# Side-chain edits in a minibinder against mRNA interferase

Target, mRNA interferase: MNVKRGDVFFADLSPVVGSEQGGTRPVLIIQNDIGNRFSPTVIIAAITAQIQKAKLPTHVEINAEKYGFERDSVILLEQVRTIDKSRLTDRITQLDHAVMEKVDGALMISLGLVKF

Starting minibinder: SEEEDRERILDLLVRIEDAKDYAQELMENARELERENPELARAQRAAALFHLNLAQRLVGEAKEEIERSPVAKAVGEERAAELEEAVEEFAAEQ

Predicted complex (target, then binder):
Amino acid sequence: MNVKRGDVFFADLSPVVGSEQGGTRPVLIIQNDIGNRFSPTVIIAAITAQIQKAKLPTHVEINAEKYGFERDSVILLEQVRTIDKSRLTDRITQLDHAVMEKVDGALMISLGLVKF
Amino acid sequence: SEEEDRERILDLLVRIEDAKDYAQELMENARELERENPELARAQRAAALFHLNLAQRLVGEAKEEIERSPVAKAVGEERAAELEEAVEEFAAEQ
Repeated sequence: MNVKRGDVFFADLSPVVGSEQGGTRPVLIIQNDIGNRFSPTVIIAAITAQIQKAKLPTHVEINAEKYGFERDSVILLEQVRTIDKSRLTDRITQLDHAVMEKVDGALMISLGLVKF
Repeated sequence: SEEEDRERILDLLVRIEDAKDYAQELMENARELERENPELARAQRAAALFHLNLAQRLVGEAKEEIERSPVAKAVGEERAAELEEAVEEFAAEQ
């Protein structure tokens, strides 16, 4: 399977526990491309069309009209998982550099790599 | 090639403006949160500063490209200077 950082795939994230994002949904590939090439697993962030109440620094908005999504969506950089590539189904799109730079900032905050 | 140089400088210019605009948006989010959640507001400001730093680095990259490539200079020099000024003005406000 040809997987690149910035790709959006459908993936089956079930089963889950508590507040984890589950079900078949879009996911963003955030793993580096060396890992994407040579590992049986990928690291992903969940995407939801559900508008979030709080403005979190770990959330990156995707405008449907600007980026070709059906509905406005949010990438949840606090909902990070390692999944087997067999969970991936259809490739939907690839996000551009500008969006992935926002993702980078959100990941740094989410993973505690930036002090504040 | 000249076409690759043109594409590279245009990509850099778009990314500078996008990073600056996003940093401004995150600062606005932080101001909206300050009263009710000052810790989250600090996290939003940290994210904004990440993107401001990125915009500054991208300005540097654009200037290097302009120095190396006559095509990049012809295509991008005026816009790069405008964006550099905008980034510096925003940085000075922080």

All structures here are computed, and every effect on binding is predicted from them rather than measured.

## Gln44Gly

Binder Gln44, in helix 2, hydrogen-bonds to the backbone of target Lys55 and rests against Pro57. Think of Gln44Gly as a neutral edit for predicted binding; the starting design remains the parent sequence, on which the next edit is made.

Glycine only grazes target Pro57, and the polar links from binder Asn29 and Glu32 to target Lys55 also disappear. A new contact between binder Ala47 and target Ile109 may offset these losses.

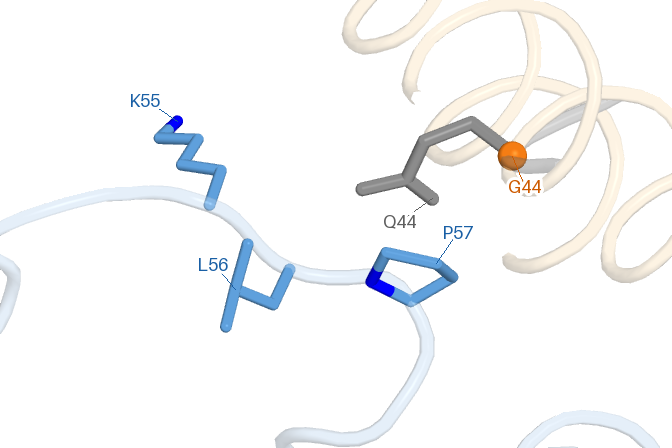
Gln44Gly, with the old residue in gray, the new in orange, and target Lys55, Leu56 and Pro57 in blue. Each close-up shows one of several predicted models, with close polar atoms joined by dashes; the text goes by what most predictions agree on, which may be fewer bonds.

## Ala43Val

Binder Ala43, in helix 2, touches target Pro57 and Phe116. Versus the parent sequence, Ala43Val is predicted to bind about equally well, and it is not kept.

Valine additionally reaches target Ile109. Elsewhere, binder Asp11 gains a hydrogen bond to target His97 while binder Leu40 leaves target Leu56, so gains and losses may cancel.

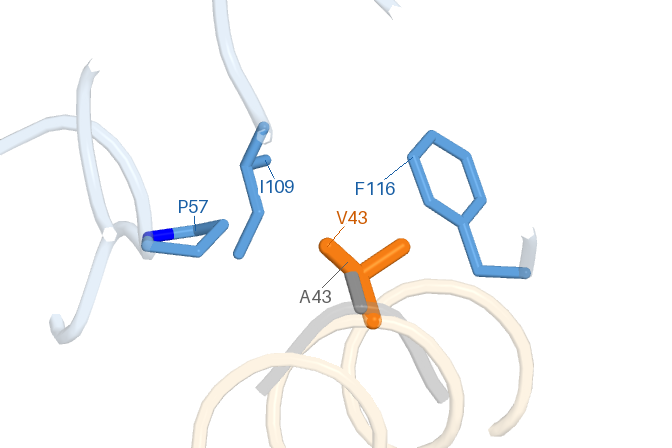
Ala43Val beside target Pro57, Ile109 and Phe116.

## Phe50Thr

Binder Phe50, in helix 2, lies across Asp104, Gly105 and Met108 of a target helix. For Phe50Thr, the model expects binding to fall, so phenylalanine stays.

The variant cannot be placed reliably on the target. Glycine leaves an open patch on a helix surface, and threonine is probably too small to cover it as a ring does.

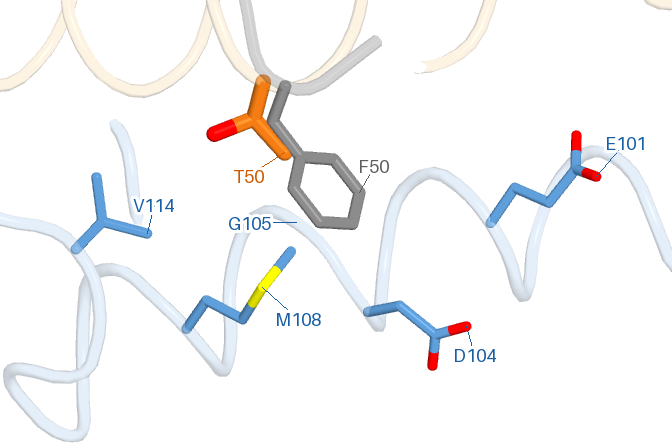
Phe50Thr with target Asp104, Gly105 and Met108.

## Phe50Trp

The same binder phenylalanine, over target Asp104, Gly105 and Met108, now becomes tryptophan. It seems that Phe50Trp, when placed in the parent sequence, is favorable to predicted binding, and it is carried forward.

Tryptophan touches the same residues, and its broader ring plausibly covers them more fully. Binder Ala47 also meets target Ile109, while binder Asn29 loses its hydrogen bond to target Lys55 and binder Ala43 leaves target Pro57.

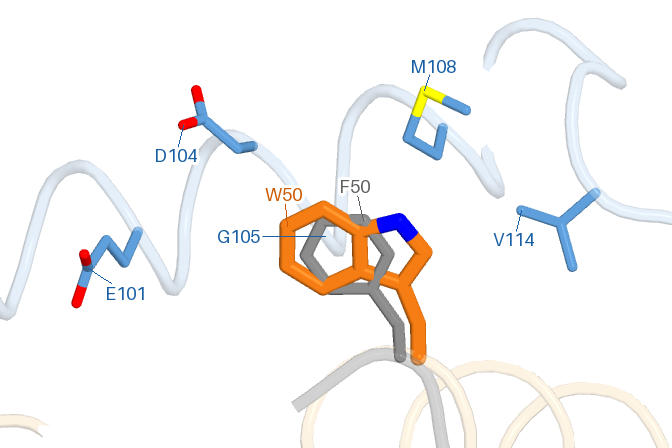
Phe50Trp with target Asp104, Gly105 and Met108.

## Trp50Tyr

Tyrosine next replaces the binder's new Trp50 on the patch around target Gly105. Scoring Trp50Tyr suggests essentially unchanged predicted binding, and tryptophan is retained.

Tyrosine keeps the same contacts, which suggests that this patch accepts more than one kind of aromatic ring.

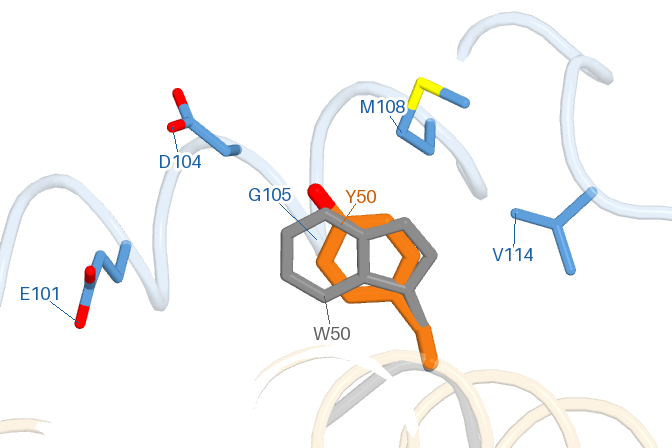
Trp50Tyr with target Asp104, Gly105 and Met108.

## Asp18Leu

In the parent sequence, binder Asp18 in helix 1 only brushes target Ala98. Think of Asp18Leu as a large downgrade to predicted binding; it is discarded.

No dependable bound structure emerges, so contacts cannot explain the loss. A bulky, nonpolar side chain may be hard to accommodate so near the target helix.

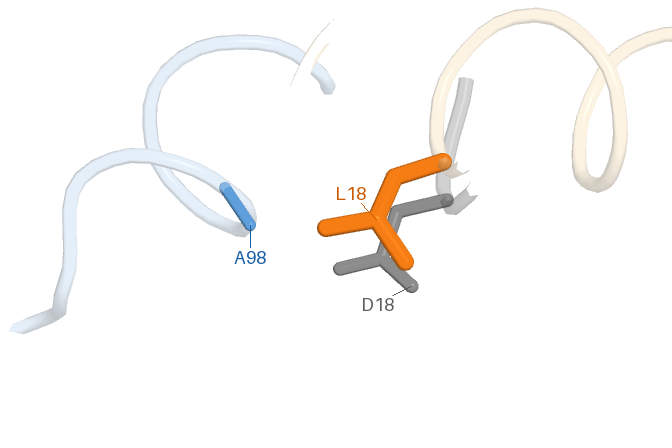
Asp18Leu near target Ala98.

## Glu32Trp

Binder Glu32, in helix 1, forms a salt bridge with target Lys55. Versus the parent sequence, Glu32Trp is predicted to bind worse, and glutamate stays.

Tryptophan finds no stable partner, and binder Asn29 and Gln44 lose their links to target Lys55. A large neutral ring cannot replace the charge pair and may unsettle its neighbors.

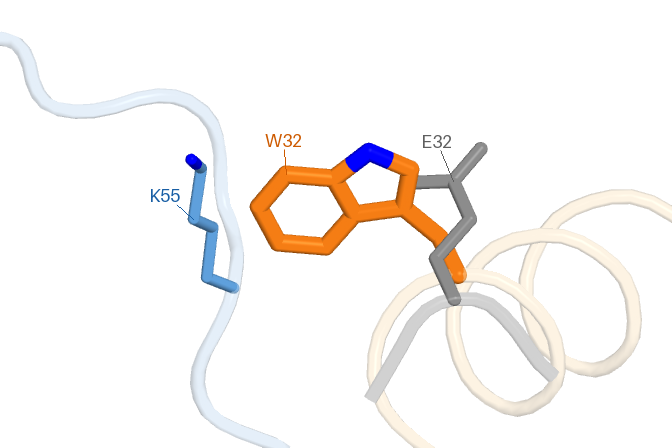
Glu32Trp near target Lys55.

## Ala43Phe

Binder Ala43 now rests against target Phe116. For Ala43Phe, the model expects binding to fall sharply, and the edit is dropped.

The ring touches target Pro57 and Phe116, but binder Leu40 loses its contact with that proline. Since valine is tolerated in the starting design, the likely problem is size: the ring may wedge the surfaces apart.

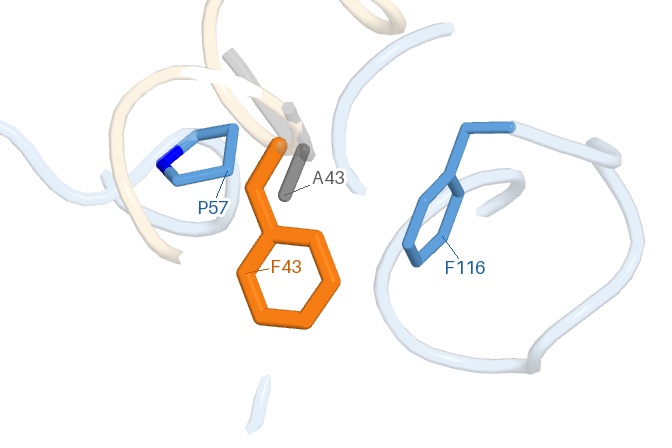
Ala43Phe beside target Pro57 and Phe116.

## Leu40Val

Binder Leu40, in helix 2, sits against Leu56 and Pro57 in a target loop. It seems that Leu40Val is inconsequential for predicted binding, and the parent sequence stands.

The shorter valine only skims target Lys55, Leu56 and Pro57, so close packing here apparently contributes little.

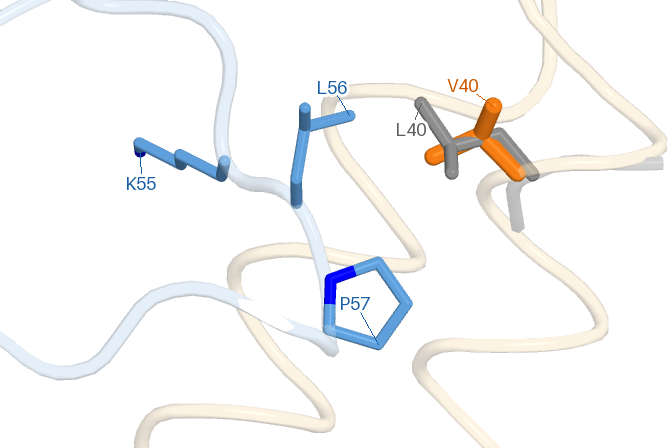
Leu40Val beside target Lys55, Leu56 and Pro57.

## Arg42Thr

Binder Arg42, in helix 2, makes glancing contact with target Phe116. Scoring Arg42Thr suggests about the same predicted binding, so arginine remains.

Threonine settles against Phe116. That residue ends the target chain and may be too mobile to reward the added contact.

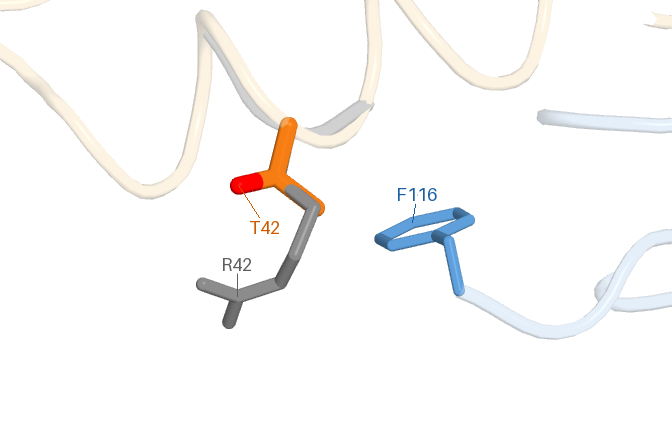
Arg42Thr beside target Phe116.

## Tyr22Ser

Binder Tyr22, in helix 1, lies against target Lys102. Think of Tyr22Ser as a major downgrade to computed binding; it is not adopted.

The variant's position on the target is uncertain. An aromatic ring can cover the hydrocarbon stem of a lysine, whereas serine probably offers too little surface and holds its hydroxyl too far back.

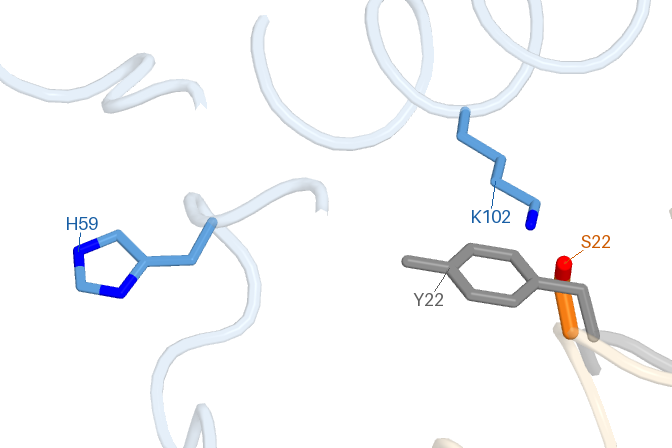
Tyr22Ser with target His59 and Lys102.

## Tyr22Phe

This edit removes only the hydroxyl from binder Tyr22, the partner of target Lys102. Versus the parent sequence, Tyr22Phe is predicted to bind far worse, so tyrosine stays.

The ring still lies against Lys102, and the contacts do not account for the drop. Together with the serine result, this suggests a need for a hydroxyl held at the far end of a ring.

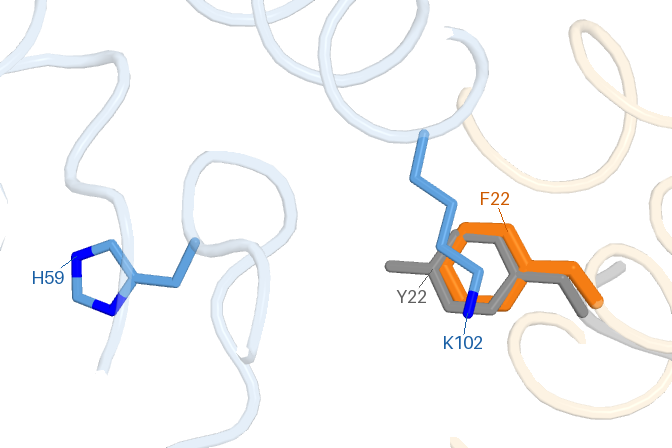
Tyr22Phe with target His59 and Lys102.

## Ala47Thr

Binder Ala47, in helix 2, sets its methyl group against target Ile109. For Ala47Thr, the model expects binding to fall steeply, and alanine is kept.

Although larger, threonine makes only faint contact with target Pro57 and Ile109. Its branched, partly polar side chain probably fits this nonpolar spot poorly, and it also favors helices less than alanine does.

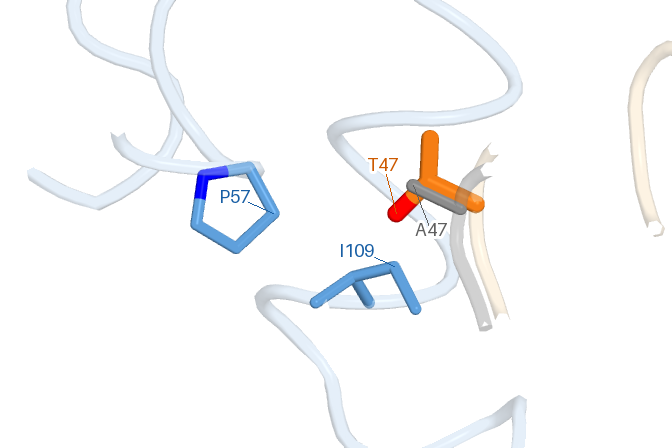
Ala47Thr beside target Pro57 and Ile109.

## Arg15Tyr

Binder Arg15, in helix 1, touches target His97 and forms a salt bridge with target Glu101. It seems that Arg15Tyr, when placed in the parent sequence, is strongly unfavorable to predicted binding, and it is set aside.

The model finds no trustworthy arrangement for this complex. Losing the positive charge opposite the glutamate is a plausible cause, though the change in shape may also matter.

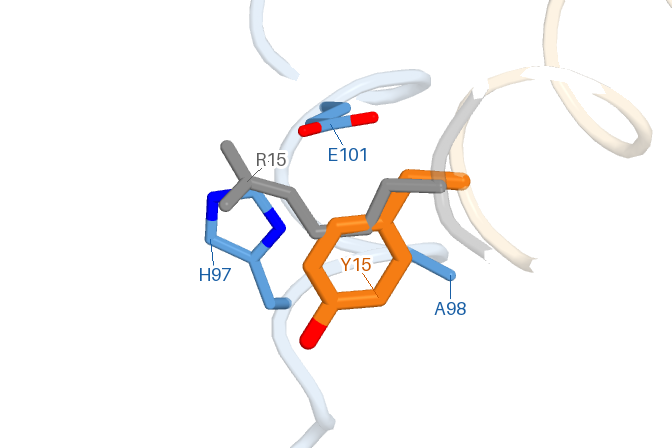
Arg15Tyr with target His97, Ala98 and Glu101.

## Gln44Phe

Binder Gln44 still hydrogen-bonds to the backbone of target Lys55 and touches Pro57. Scoring Gln44Phe suggests far better predicted binding, and the edit joins Phe50Trp in the parent sequence.

The ring spreads over target Lys55, Leu56 and Pro57. Binder Asn29 loses contact with that lysine, and binder Glu25 approaches the like-charged target Glu61. Burying the loop's nonpolar surface probably outweighs these costs, and the glycine result likewise suggests that the hydrogen bond is dispensable.

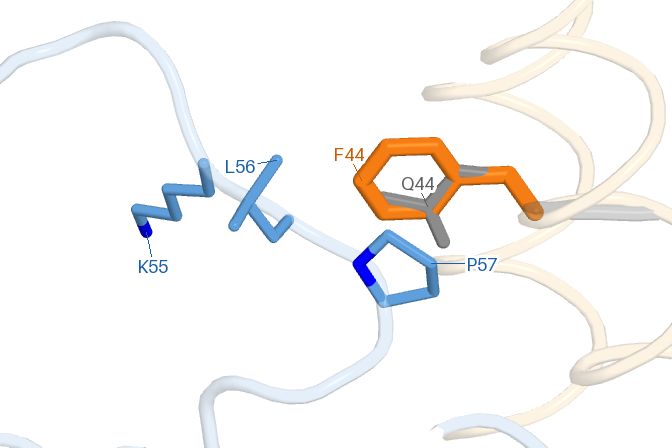
Gln44Phe beside target Lys55, Leu56 and Pro57.

## Asp18Ser

In this parent sequence, binder Asp18 rests against target Ala98. Think of Asp18Ser as an upgrade to predicted binding; it is carried forward.

Serine only lightly touches target Ala98 and Lys102, so added packing does not explain the gain. Given the leucine result, simply removing the charge is unlikely to suffice, and a small polar side chain probably fits best.

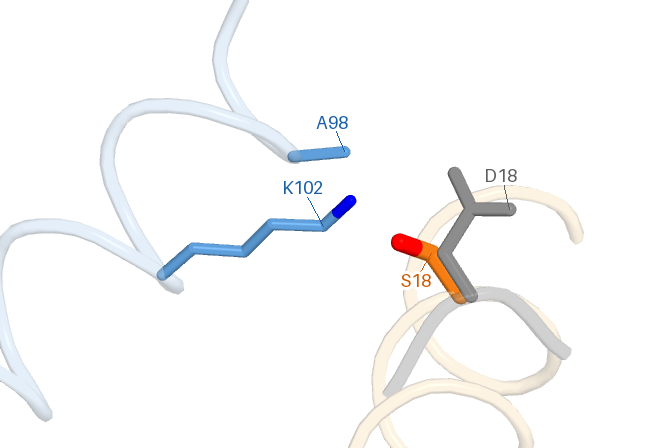
Asp18Ser near target Ala98 and Lys102.

## Asp18Ser/Gln44Phe/Phe50Trp

The best design of the series combines these edits. It is predicted to bind far better than the start, and its interface is modelled with confidence.

Final minibinder: SEEEDRERILDLLVRIESAKDYAQELMENARELERENPELARAFRAAALWHLNLAQRLVGEAKEEIERSPVAKAVGEERAAELEEAVEEFAAEQ

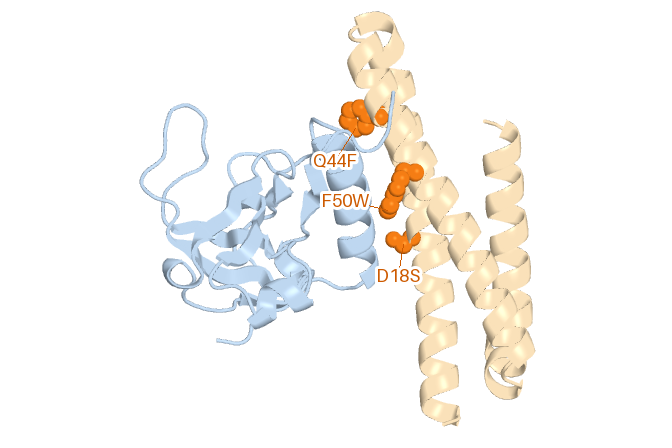
The final complex, with the target in pale blue, the binder in pale orange, and the Asp18Ser/Gln44Phe/Phe50Trp side chains as orange spheres.

## What this target wants from a binder

On binder helix 2, the predictions favor aromatic rings: phenylalanine at position 44 over target Leu56 and Pro57, and tryptophan or tyrosine at 50 over target Asp104, Gly105 and Met108. Nearby binder residues do best when small, with alanine at 47 facing target Ile109 and alanine or valine at 43 facing target Phe116. Binder positions 40 and 42 tolerate the edits tried.

On binder helix 1, the predictions favor Arg15 opposite target Glu101, Tyr22 with its hydroxyl intact against target Lys102, and a small polar serine at 18. Binder Glu32 is preferred to tryptophan, although its salt bridge is absent from the final model.

The binder edits to avoid, by these predictions, are leucine at 18, phenylalanine at 43, threonine at 47 or 50, tyrosine at 15, and any trimming of Tyr22.